Scientist: The target is a bacterial BrnT family toxin: MDFEWDIDKNRKNKKRHGVDFEFASKVFIDPNLLSRIDDRVDYGETREIALAMYLGVILSVVYTWRGDRIRIISARKATKYEQRRYYEGIFG

The starting antibody Fv, numbered sequentially along each chain, is: VH: QVQLVQSGAEVKKPGASVKVSCKASGYTFTNYRMHWVRQAPGQGLEWVGWINPRYRIKFYAQKFRGRVTMTRDTSISTAYMELSRLRSDDTAVYYCARLFLVKGSFAYALDPWGRGTLVTVSS VL: QAVLTQPPSVSGAPGQRVTISCTGSSSNIGGGSSVHWYQQLPGTAPKLLIYENNKRPSGVPDRFSGSKSGTSASLAITGLQAEDEADYYCQSLDLNDDSVVFGGGTQLTVL

Folding the sequences together gives this model.
């Protein structure tokens, strides 16, 4: 799996949320990963939200497809509500 | 019964491509990752990669990146592995194997396995 | 070269206990990655025997057990039976590149 991101967005995301996109990319190996389409706004592209765990930390990761590569747009720790949804296996 | 039924043996020349299929039954196909593992004659197991059939998320072993493509058709519960630019050391039995999931588990174990597809690459 | 090291062969008489080692490194077993074990009977596909170090899937008898310590794992088989004659593989996850890695396999001979 190949990942990409904007270097400046990664820097801002680490400052704002304490999450580096390299770390966030690791959640995509989670066998219990949940994903849904992010339809909160029209971004001019299809964006998805992954809810998944790496090293005991559940993350919410906004991403889009660029061919066979995943472009990471933002990442943050899951809220308590999202953690509950992750353990229930429900996201959508 | 959970079953993985694979396509039949293939004989290919160097430089060709092969596409192996794996039809799943007895479970919800989109709920489990499908792995591909190969075994050369008299050799051990070598992981090729996996696909998440629900989200099309894929992970290939570094050795096979650029030569392998994993796809699926959810309408017929079938996973595919295509290997291109074949060479003689690609001769192996190719297995599909389903991710083993137990509630509360983070295992990367594989169960069940298909019976394997022999791919022979010879001039 | 297999990433996880197993002895090439082990043997035991019926009724005896045998163990099969699986040695990794800090980038897999030693980093906390779980170990899984497979039995491959002659001419057949592998079958899951132990998952998450020491857990048995349904239908695997309790004479098969697993353990993990440090960078190594071990499969133990007690009450050895003729039908246990097979190849055994350990499996883990490489934590650096997220690849699935296997041991080289161990051929068990029942004397």
């Amino acid at each position: 799996m190949d990942f990409e991101w904007d270097i400046d967005k990664n820097r801002k995301n680490k400052k704002r949320h304490g999450v580096d996109f390299e770390f966030a990319s690791k959640v995509f190996i989670d066998p219990n990963l949940l994903s849904r389409i992010d339809d909160r706004v029209d971004y001019g592209e299809t964006r998805e939200i992954a809810l998944a765990m790496y090293l005991g930390v559940i993350l919410s990761v906004v991403y889009t497809w660029r061919g066979d590569r995943i472009r990471i747009i933002s990442a943050r720790k899951a809220t308590k509500y999202e953690q509950r949804r992750y353990y229930e296996g429900i996201f959508g | 019964q959970v079953q993985l039924v694979q396509s039949g043996a293939e004989v290919k020349k160097p430089g060709a491509s092969v596409k192996v299929s794996c039809k799943a039954s007895g479970y919800t196909f989109t709920n489990y990752r499908m792995h591909w593992v190969r075994q050369a004659p008299g050799q051990g197991l070598e992981w090729v990669g996996w696909i998440n059939p629900r989200y099309r998320i894929k992970f290939y072993a570094q050795k096979f990146r650029g030569r392998v493509t994993m796809t699926r058709d959810t309408s017929i519960s079938t996973a595919y592995m295509e290997l291109s630019r074949l060479r003689s050391d690609d001769t192996a039995v190719y297995y599909c194997a389903r991710l083993f999931l137990v509630k509360g588990s983070f295992a990367y174990a594989l169960d069940p396995w298909g019976r394997g597809t022999l791919v022979t690459v010879s001039s | 070269q297999a990433v996880l090291t197993q002895p090439p062969s082990v043997s035991g008489a019926p009724g005896q206990r045998v163990t099969i080692s699986c040695t990794g490194s800090s980038s897999n077993i030693g980093g906390g990655s779980s170990v899984h074990w497979y039995q491959q009977l002659p001419g057949t596909a592998p079958k899951l025997l132990i998952y998450e170090n020491n857990k048995r899937p349904s239908g695997v008898p309790d004479r098969f057990s697993g353990s993990k310590s440090g960078t190594s794992a071990s499969l133990a088989i007690t009450g050895l039976q003729a039908e246990d004659e097979a190849d055994y593989y350990c499996q883990s996850l490489d934590l650096n590149d997220d690849s699935v890695v296997f041991g080289g396999g161990t051929q068990l001979t029942v004397l």

Colleague: Every structure and outcome here is a computed prediction, not a measurement.

Scientist: With H: and L: marking the binder's heavy and light chains, and target residues unprefixed, the first step is H:Lys58 to Arg and H:Phe106 to His. The lysine grazes Met1 and Asp68; the phenylalanine, in CDR-H3, rests against Met53 and Tyr86. Is predicted binding up, down or flat?

Colleague: Flat. The arginine forms a salt bridge with Asp68 and the histidine settles on Pro31, while H:Ser105 loses its backbone hydrogen bond to Asn32. Gains and losses may cancel. The starting sequence remains the working design.

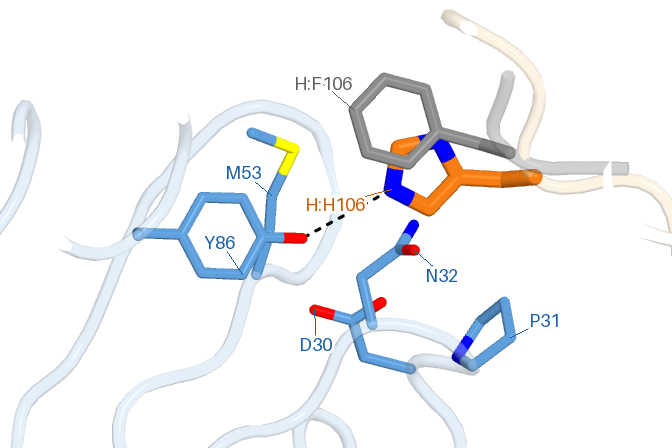
H:Phe106 to His near Pro31, Met53 and Tyr86, with the old side chain gray, the new one orange and target residues blue. Only one of the repeated predictions is pictured each time, with dashes for its possible hydrogen bonds; the text goes by what most predictions agree on, which may be fewer bonds.

Scientist: Next come H:Lys58 to Tyr, H:Tyr108 to Lys and L:Leu95 to Trp. The lysine grazes Met1 and Asp68, the tyrosine lies against Pro31, and the leucine brushes Lys26 and Tyr54. Would this disrupt binding?

Colleague: Yes, predicted binding is badly disrupted, and the working design stays. The variant has no reliable placement on the target, so contacts cannot show which substitution is responsible.

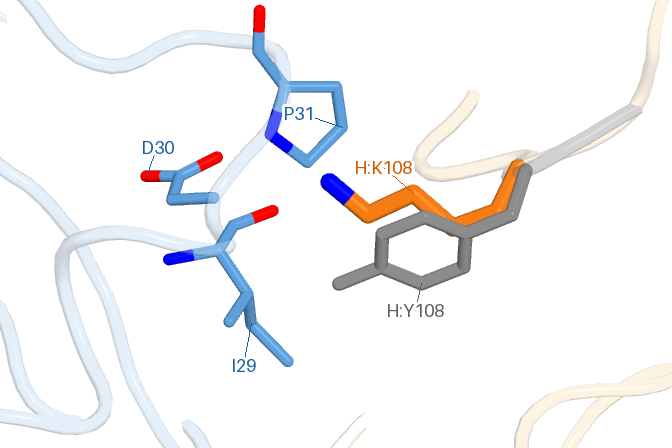
H:Tyr108 to Lys, laid onto the earlier design's pose beside Ile29, Asp30 and Pro31.

Scientist: Consider H:Tyr55 to Ser, H:Arg56 to Ile and H:Phe106 to Ile. The tyrosine, in CDR-H2, covers the strand residues Leu33, Leu34 and Ser35 and hydrogen-bonds to the Ser35 backbone. The arginine skims Trp65, and the phenylalanine meets Met53 and Tyr86. Is this a worse binder than the working design?

Colleague: Yes, it is predicted to bind far worse and is dropped. No dependable pose emerges. Losing the ring that covers the strand could be costly, but this step does not isolate it.

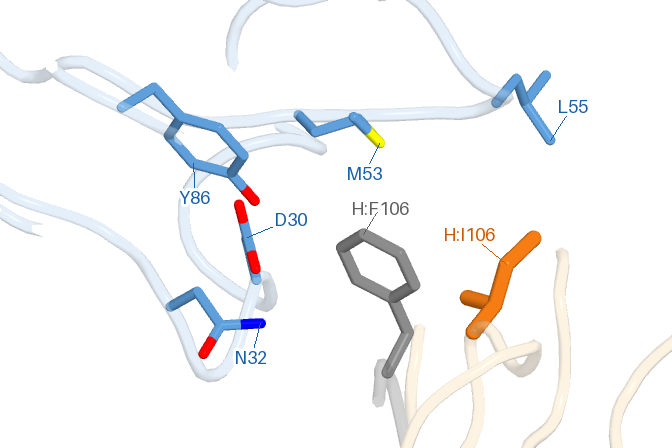
H:Phe106 to Ile, superimposed on the earlier design's pose near Met53, Leu55 and Tyr86.

Scientist: Now take H:Arg56 to Leu with L:Asp97 to Ser. The arginine skims Trp65, and the aspartate, in CDR-L3, has no lasting target contact. What is the predicted effect on binding?

Colleague: Positive, so both enter the working design. The leucine still only skims Trp65, and the serine finds no steady partner. H:Arg33 gains a hydrogen bond to the Asp30 backbone, while H:Trp50 loses its packing with Ile29 and H:Ile57 with Met1. These contacts do not readily explain the gain.

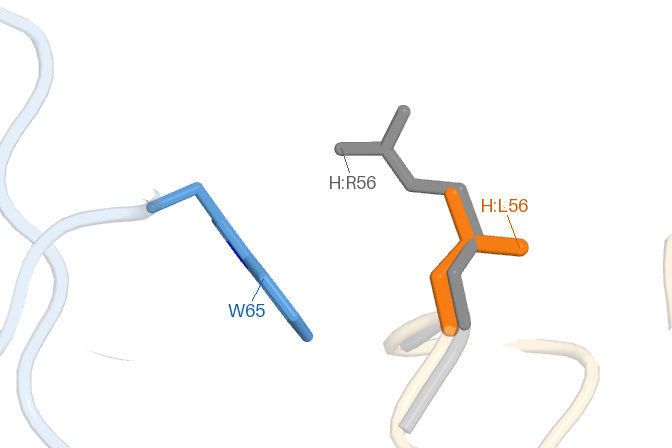
H:Arg56 to Leu beside the target's Trp65.

Scientist: What about H:Arg33 to Gln, in CDR-H1? The arginine hydrogen-bonds to the backbones of Ile29 and Asp30 and leans on Pro31. Up, down or flat?

Colleague: Up, by a large predicted margin, and it is kept. Glutamine retains the Pro31 contact without either hydrogen bond. H:Leu101 now reaches Pro31, and H:Phe106 reaches Ile29 and Tyr54. A smaller, neutral residue probably lets CDR-H3 close around this largely nonpolar patch.

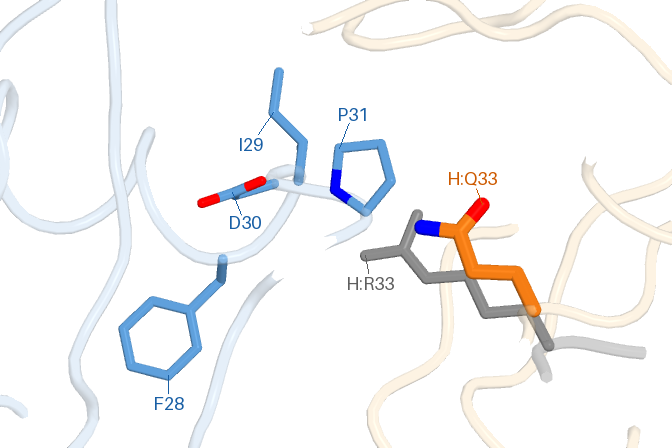
H:Arg33 to Gln with Phe28, Ile29, Asp30 and Pro31.

Scientist: This step combines H:Ser105 to Gly, H:Phe106 to Tyr and H:Tyr108 to Leu. The serine's backbone bonds to Asn32; the phenylalanine contacts Ile29, Asp30, Pro31 and Tyr54; the tyrosine rests on Pro31 and hydrogen-bonds to the Ile29 backbone. Would binding be disrupted?

Colleague: Yes, modelled binding falls, so none is kept. The glycine only brushes Asn32. The new tyrosine lies on Asp30 and bonds to the Met53 backbone, while the leucine keeps Pro31 without the Ile29 bond. H:Leu101 also leaves Pro31. Thinner coverage of Ile29 and Pro31 may be the cost.

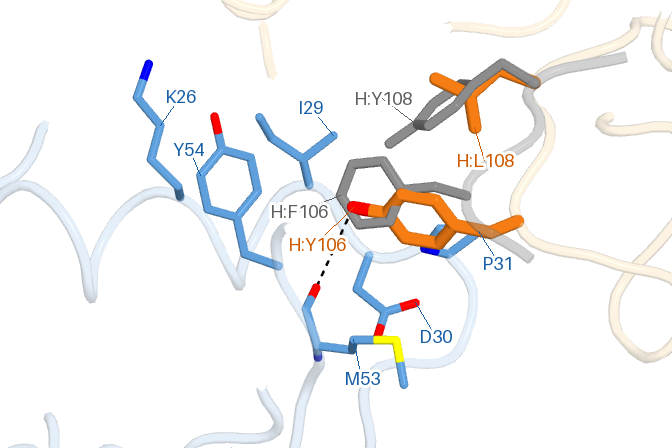
H:Phe106 to Tyr and H:Tyr108 to Leu around Ile29, Asp30, Pro31 and Met53.

Scientist: Next are H:Tyr55 to Trp and H:Phe59 to Trp, both in CDR-H2. The tyrosine spans Leu33 to Ser35, bonding to the Ser35 backbone, and the phenylalanine sits among Met1, Phe3, Phe28 and Ile29. Is the result a worse binder?

Colleague: Yes, far worse in the prediction, and it is set aside. Both tryptophans keep those packing partners, but the hydrogen bond moves to the Leu33 backbone. H:Phe106 loses Tyr54, and L:Leu95 loses a backbone bond to Lys26. The larger rings may shift how the whole antibody sits.

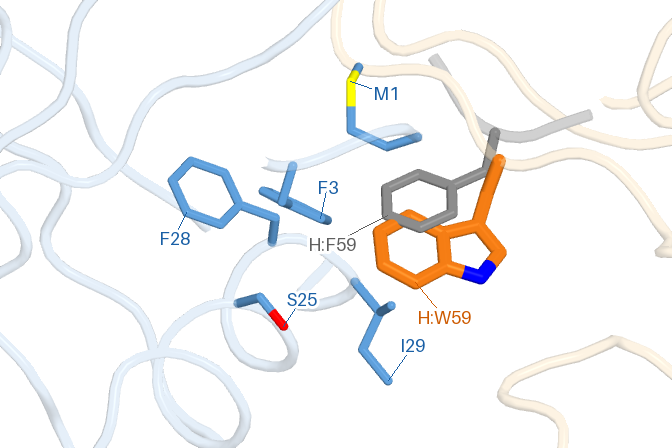
H:Phe59 to Trp among Met1, Phe3, Phe28 and Ile29.

Scientist: L:Asn96 to Asp changes a CDR-L3 residue that only grazes Lys26. What is the expected effect on binding?

Colleague: Neutral, so the asparagine stays. Despite its charge, the aspartate also just grazes Lys26. H:Lys103 gains a hydrogen bond to the Glu88 backbone and H:Phe106 loses Tyr54, perhaps an even trade.

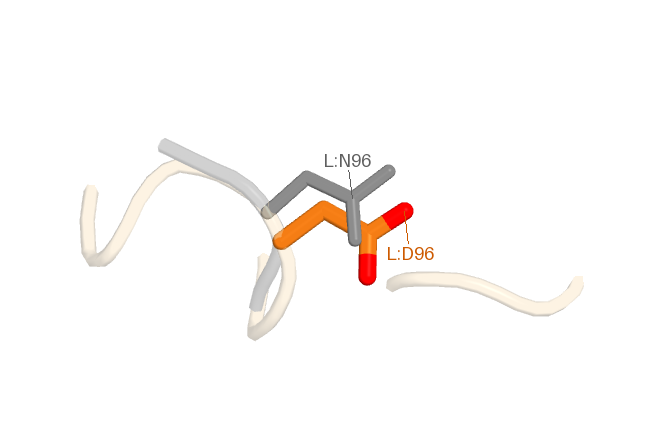
L:Asn96 to Asp, with no target residue close enough to draw.

Scientist: Now H:Ile57 to Gln, in CDR-H2. The isoleucine nestles among Met1, Phe28, Leu33 and Trp65. Does binding go up, down or stay flat?

Colleague: Down, sharply, in the prediction, so isoleucine remains. Glutamine keeps Met1 and Trp65 and hydrogen-bonds to Tyr63, but gives up Phe28 and Leu33. The bonds from H:Tyr55 to Ser35 and from the H:Lys58 backbone to Met1 disappear, as does H:Phe106 packing with Tyr54. A polar amide seems poorly suited to this hydrophobic pocket, even with a bonding partner.

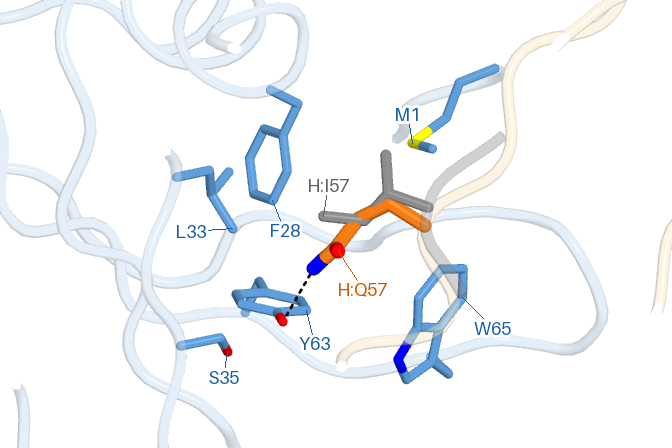
H:Ile57 to Gln amid Met1, Phe28, Leu33, Tyr63 and Trp65.

Scientist: Take H:Tyr108 to Lys on its own. The tyrosine bonds to the Ile29 backbone and lies against Pro31. Would that disrupt binding?

Colleague: Yes, computed binding drops steeply, and the tyrosine is retained. Lysine preserves the hydrogen bond but not the Pro31 packing. H:Leu101 loses Pro31 too, H:Phe106 loses Ile29, and L:Leu95 loses its Lys26 bond. Aromatic rings stack well against proline, and a flexible, charged chain is probably a poor replacement.

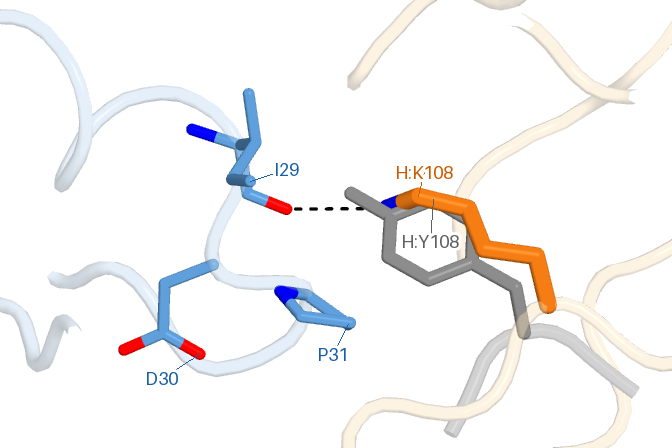
H:Tyr108 to Lys next to Ile29, Asp30 and Pro31.

Scientist: Here are H:Phe106 to Leu, H:Ala107 to Ser and L:Asp98 to Ser. The phenylalanine contacts Ile29, Asp30, Pro31 and Tyr54, and the alanine brushes Pro31. The aspartate lies against Lys26 and Ile29, forming a salt bridge with the lysine. Is this a worse binder than the working design?

Colleague: No, it is predicted to bind better, and all three are carried forward. The leucine holds Ile29 and Tyr54, H:Ser107 brushes Pro31, and L:Ser98 only grazes Ile29. Lys26 loses both the salt bridge and its bond with L:Leu95, suggesting that these are dispensable. Leucine may fit more comfortably, but no single substitution can take the credit.

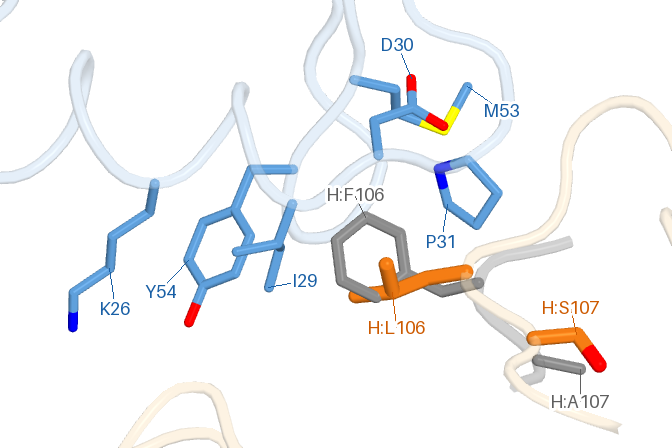
H:Phe106 to Leu and H:Ala107 to Ser near Ile29, Pro31 and Tyr54.

Scientist: Consider H:Gln33 to Trp, H:Leu56 to Arg and L:Ser98 to Ala. The glutamine rests on Pro31, the leucine skims Met1 and Trp65, and the serine grazes Ile29. What is the predicted effect?

Colleague: Negative, leaving the working design unchanged. Tryptophan spreads over Ile29, Asp30 and Pro31, arginine presses on Trp65, and alanine meets Ile29. Added contact need not mean a better fit: bulk at H:33 or the restored charge at H:56 could outweigh it.

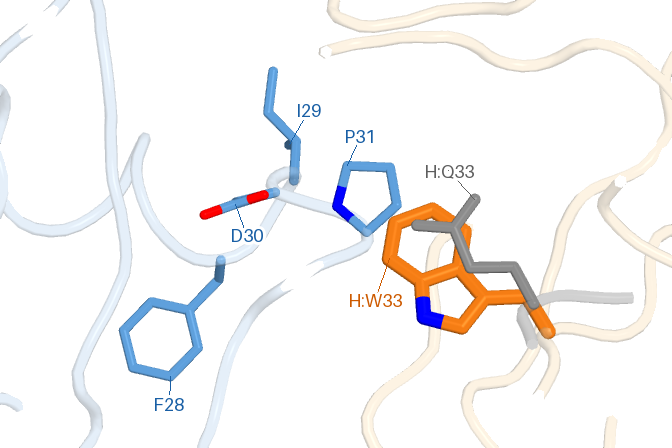
H:Gln33 to Trp beside Phe28, Ile29, Asp30 and Pro31.

Scientist: Within CDR-H3, take H:Leu99 to Pro, H:Leu106 to Phe and H:Ser107 to Ile. H:Leu99 sits against Pro31, H:Leu106 against Ile29 and Tyr54, and the serine brushes Pro31. Up, down or flat?

Colleague: Down, with a large predicted loss, so none is adopted. The proline has no lasting target contact, while the other two keep their predecessors' partners. Hydrogen bonds appear from H:Gln33 to the Ile29 backbone and from the L:Leu95 and L:Asn96 backbones to Lys26. They apparently cannot offset the lost Pro31 packing or a possible change in loop shape.

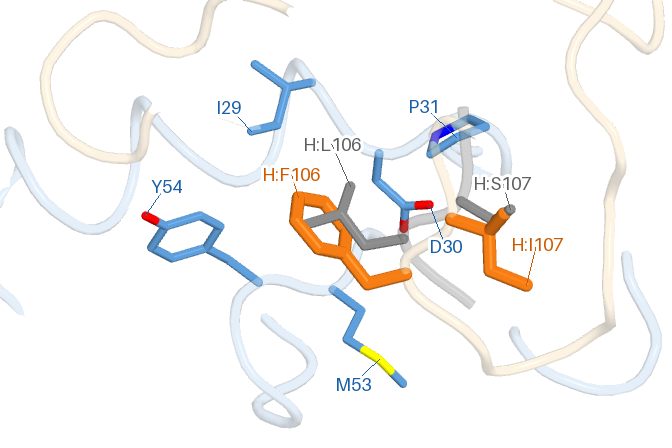
H:Leu106 to Phe and H:Ser107 to Ile with Ile29, Pro31 and Tyr54.

Scientist: H:Gly104 to Asp alters a CDR-H3 residue lightly touching Asn32, Met53, Tyr86 and Tyr87. Would it disrupt binding?

Colleague: Yes, binding is expected to weaken, so glycine stays. The aspartate makes no steady contact, and H:Leu106 comes away from Tyr54. A carboxylate may prefer water to those mostly nonpolar neighbors, drawing the loop outward.

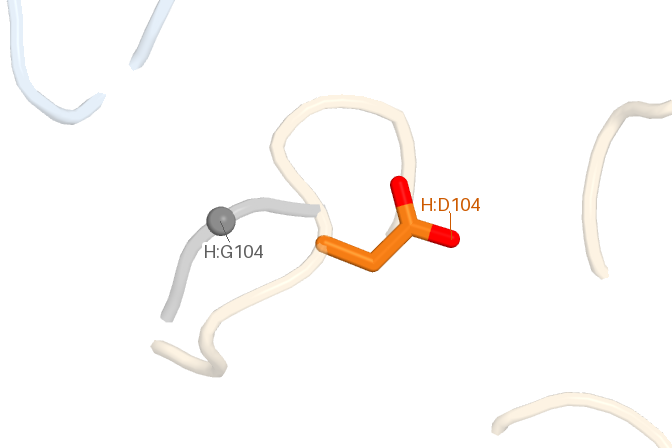
H:Gly104 to Asp, with the old binder laid onto the new pose and no target residue near enough to draw.

Scientist: This step joins H:Gln33 to Tyr, H:Tyr55 to Val and H:Gly104 to Leu. The glutamine contacts Pro31, the tyrosine covers and bonds to the Leu33 to Ser35 strand, and the glycine skims Asn32, Met53, Tyr86 and Tyr87. Does it bind worse?

Colleague: Yes, far worse by prediction, and it is discarded. Its pose is too uncertain for reading contacts. Crowding at H:33 or H:104 and reduced strand coverage are all plausible causes.

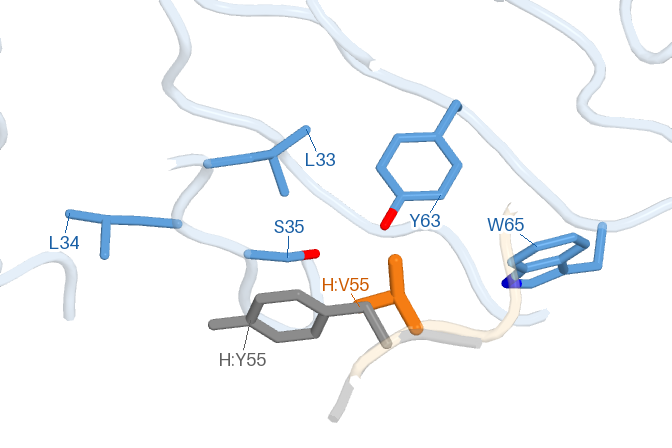
H:Tyr55 to Val alongside Leu33, Leu34 and Ser35.

Scientist: What about H:Gln33 to Arg alone, restoring the starting residue where glutamine rests on Pro31? What is the computed effect?

Colleague: Negative, strongly so, and glutamine remains. There is no trustworthy pose to inspect, but the result agrees with the earlier gain from the opposite substitution. Arginine's length or charge seems unwelcome here.

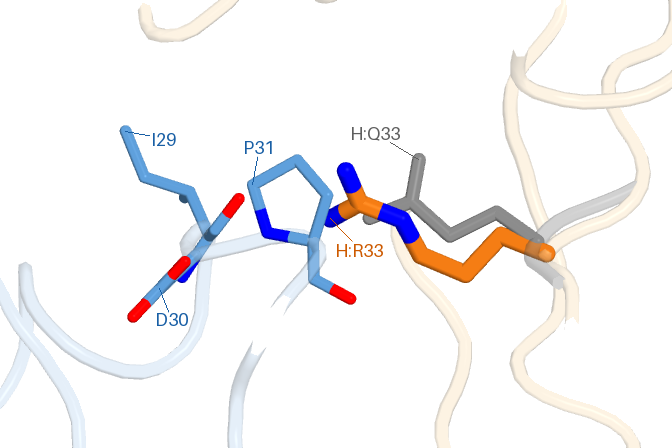
H:Gln33 to Arg, overlaid on the earlier design's pose by Ile29, Asp30 and Pro31.

Scientist: Suppose H:Gln33 to Arg comes with H:Leu56 to Arg and L:Gly32 to Glu. The glutamine contacts Pro31, the leucine skims Met1 and Trp65, and the glycine, in CDR-L1, has no steady partner. Up, down or flat?

Colleague: Down, a long way in the prediction, so the working design stands. H:Arg33 contacts Pro31 and bonds to the Ile29 and Asp30 backbones, H:Arg56 skims the same neighbors, and the glutamate meets Leu55. However, H:Trp50 loses Ile29 and H:Leu106 loses Tyr54. The hydrogen bonds at H:33 may again come at the expense of nonpolar packing.

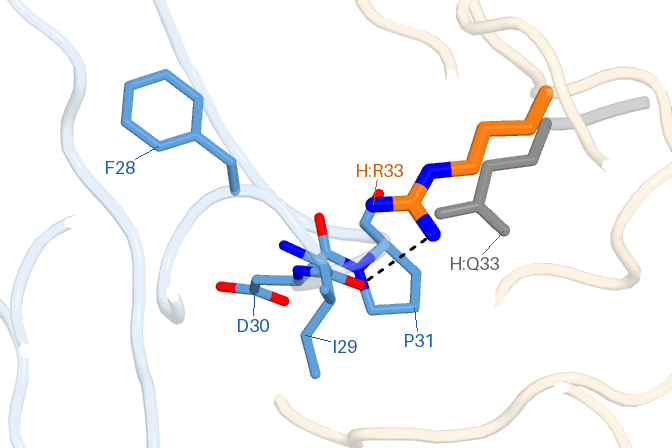
H:Gln33 to Arg near Phe28, Ile29, Asp30 and Pro31.

Scientist: H:Gly104 to Ala adds a methyl group where glycine brushes Asn32, Met53, Tyr86 and Tyr87. Would that disrupt binding?

Colleague: No, predicted binding looks undisturbed, and the working design keeps glycine. Alanine settles against Met53 and Tyr86, and H:Val102 against Asn32, while H:Leu101 leaves Pro31. A small neutral residue seems to fit, trading one contact for another.

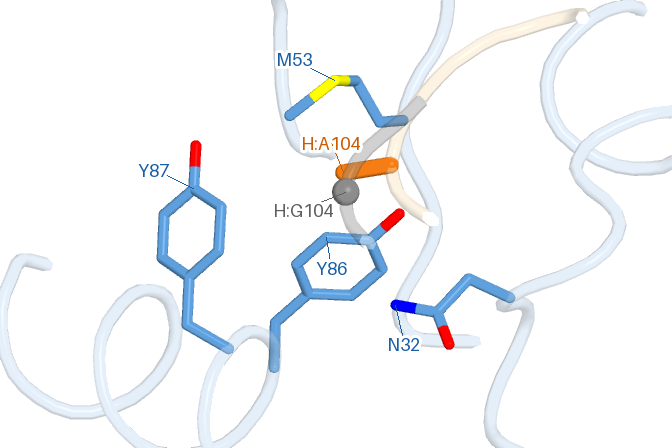
H:Gly104 to Ala among Asn32, Met53, Tyr86 and Tyr87.

Scientist: Which design is best overall?

Colleague: The one carrying H:Arg33 to Gln, H:Arg56 to Leu, H:Phe106 to Leu, H:Ala107 to Ser, L:Asp97 to Ser and L:Asp98 to Ser. It is predicted to bind far better than the start, with a confidently modelled interface.

Its sequence is: VH: QVQLVQSGAEVKKPGASVKVSCKASGYTFTNYQMHWVRQAPGQGLEWVGWINPRYLIKFYAQKFRGRVTMTRDTSISTAYMELSRLRSDDTAVYYCARLFLVKGSLSYALDPWGRGTLVTVSS VL: QAVLTQPPSVSGAPGQRVTISCTGSSSNIGGGSSVHWYQQLPGTAPKLLIYENNKRPSGVPDRFSGSKSGTSASLAITGLQAEDEADYYCQSLDLNSSSVVFGGGTQLTVL

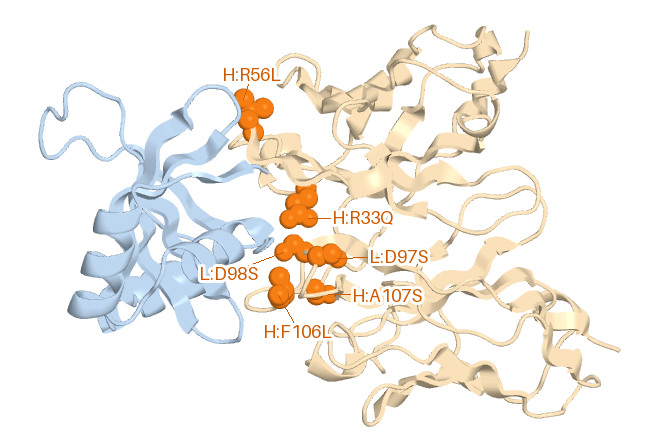
The whole final complex, with the target pale blue, the binder pale orange and side chains that differ from the start as orange spheres.

Scientist: What does this target want from a binder?

Colleague: The predictions favor close, uncharged heavy-chain packing around Ile29 and Pro31. H:Gln33, H:Leu99, H:Leu101 and the H:Tyr108 ring surround the proline, while H:Trp50, H:Leu106 and H:Tyr108 cover the isoleucine. In CDR-H2, they favor hydrophobic H:Ile57 between Phe28, Leu33 and Trp65, with H:Phe59 beside it and H:Tyr55 along the strand, though those two rings are never varied alone. Backbone hydrogen bonds to Asn32 and a salt bridge from H:Arg65 to Asp2 add polar contacts, and H:104 does best small and neutral.

They disfavor arginine at H:33, glutamine at H:57, aspartate at H:104, lysine at H:108 and paired tryptophans at H:55 and H:59. The light chain's bonds to Lys26 appear optional, and the predictions favor preserving the nonpolar fit over adding hydrogen bonds that disturb it.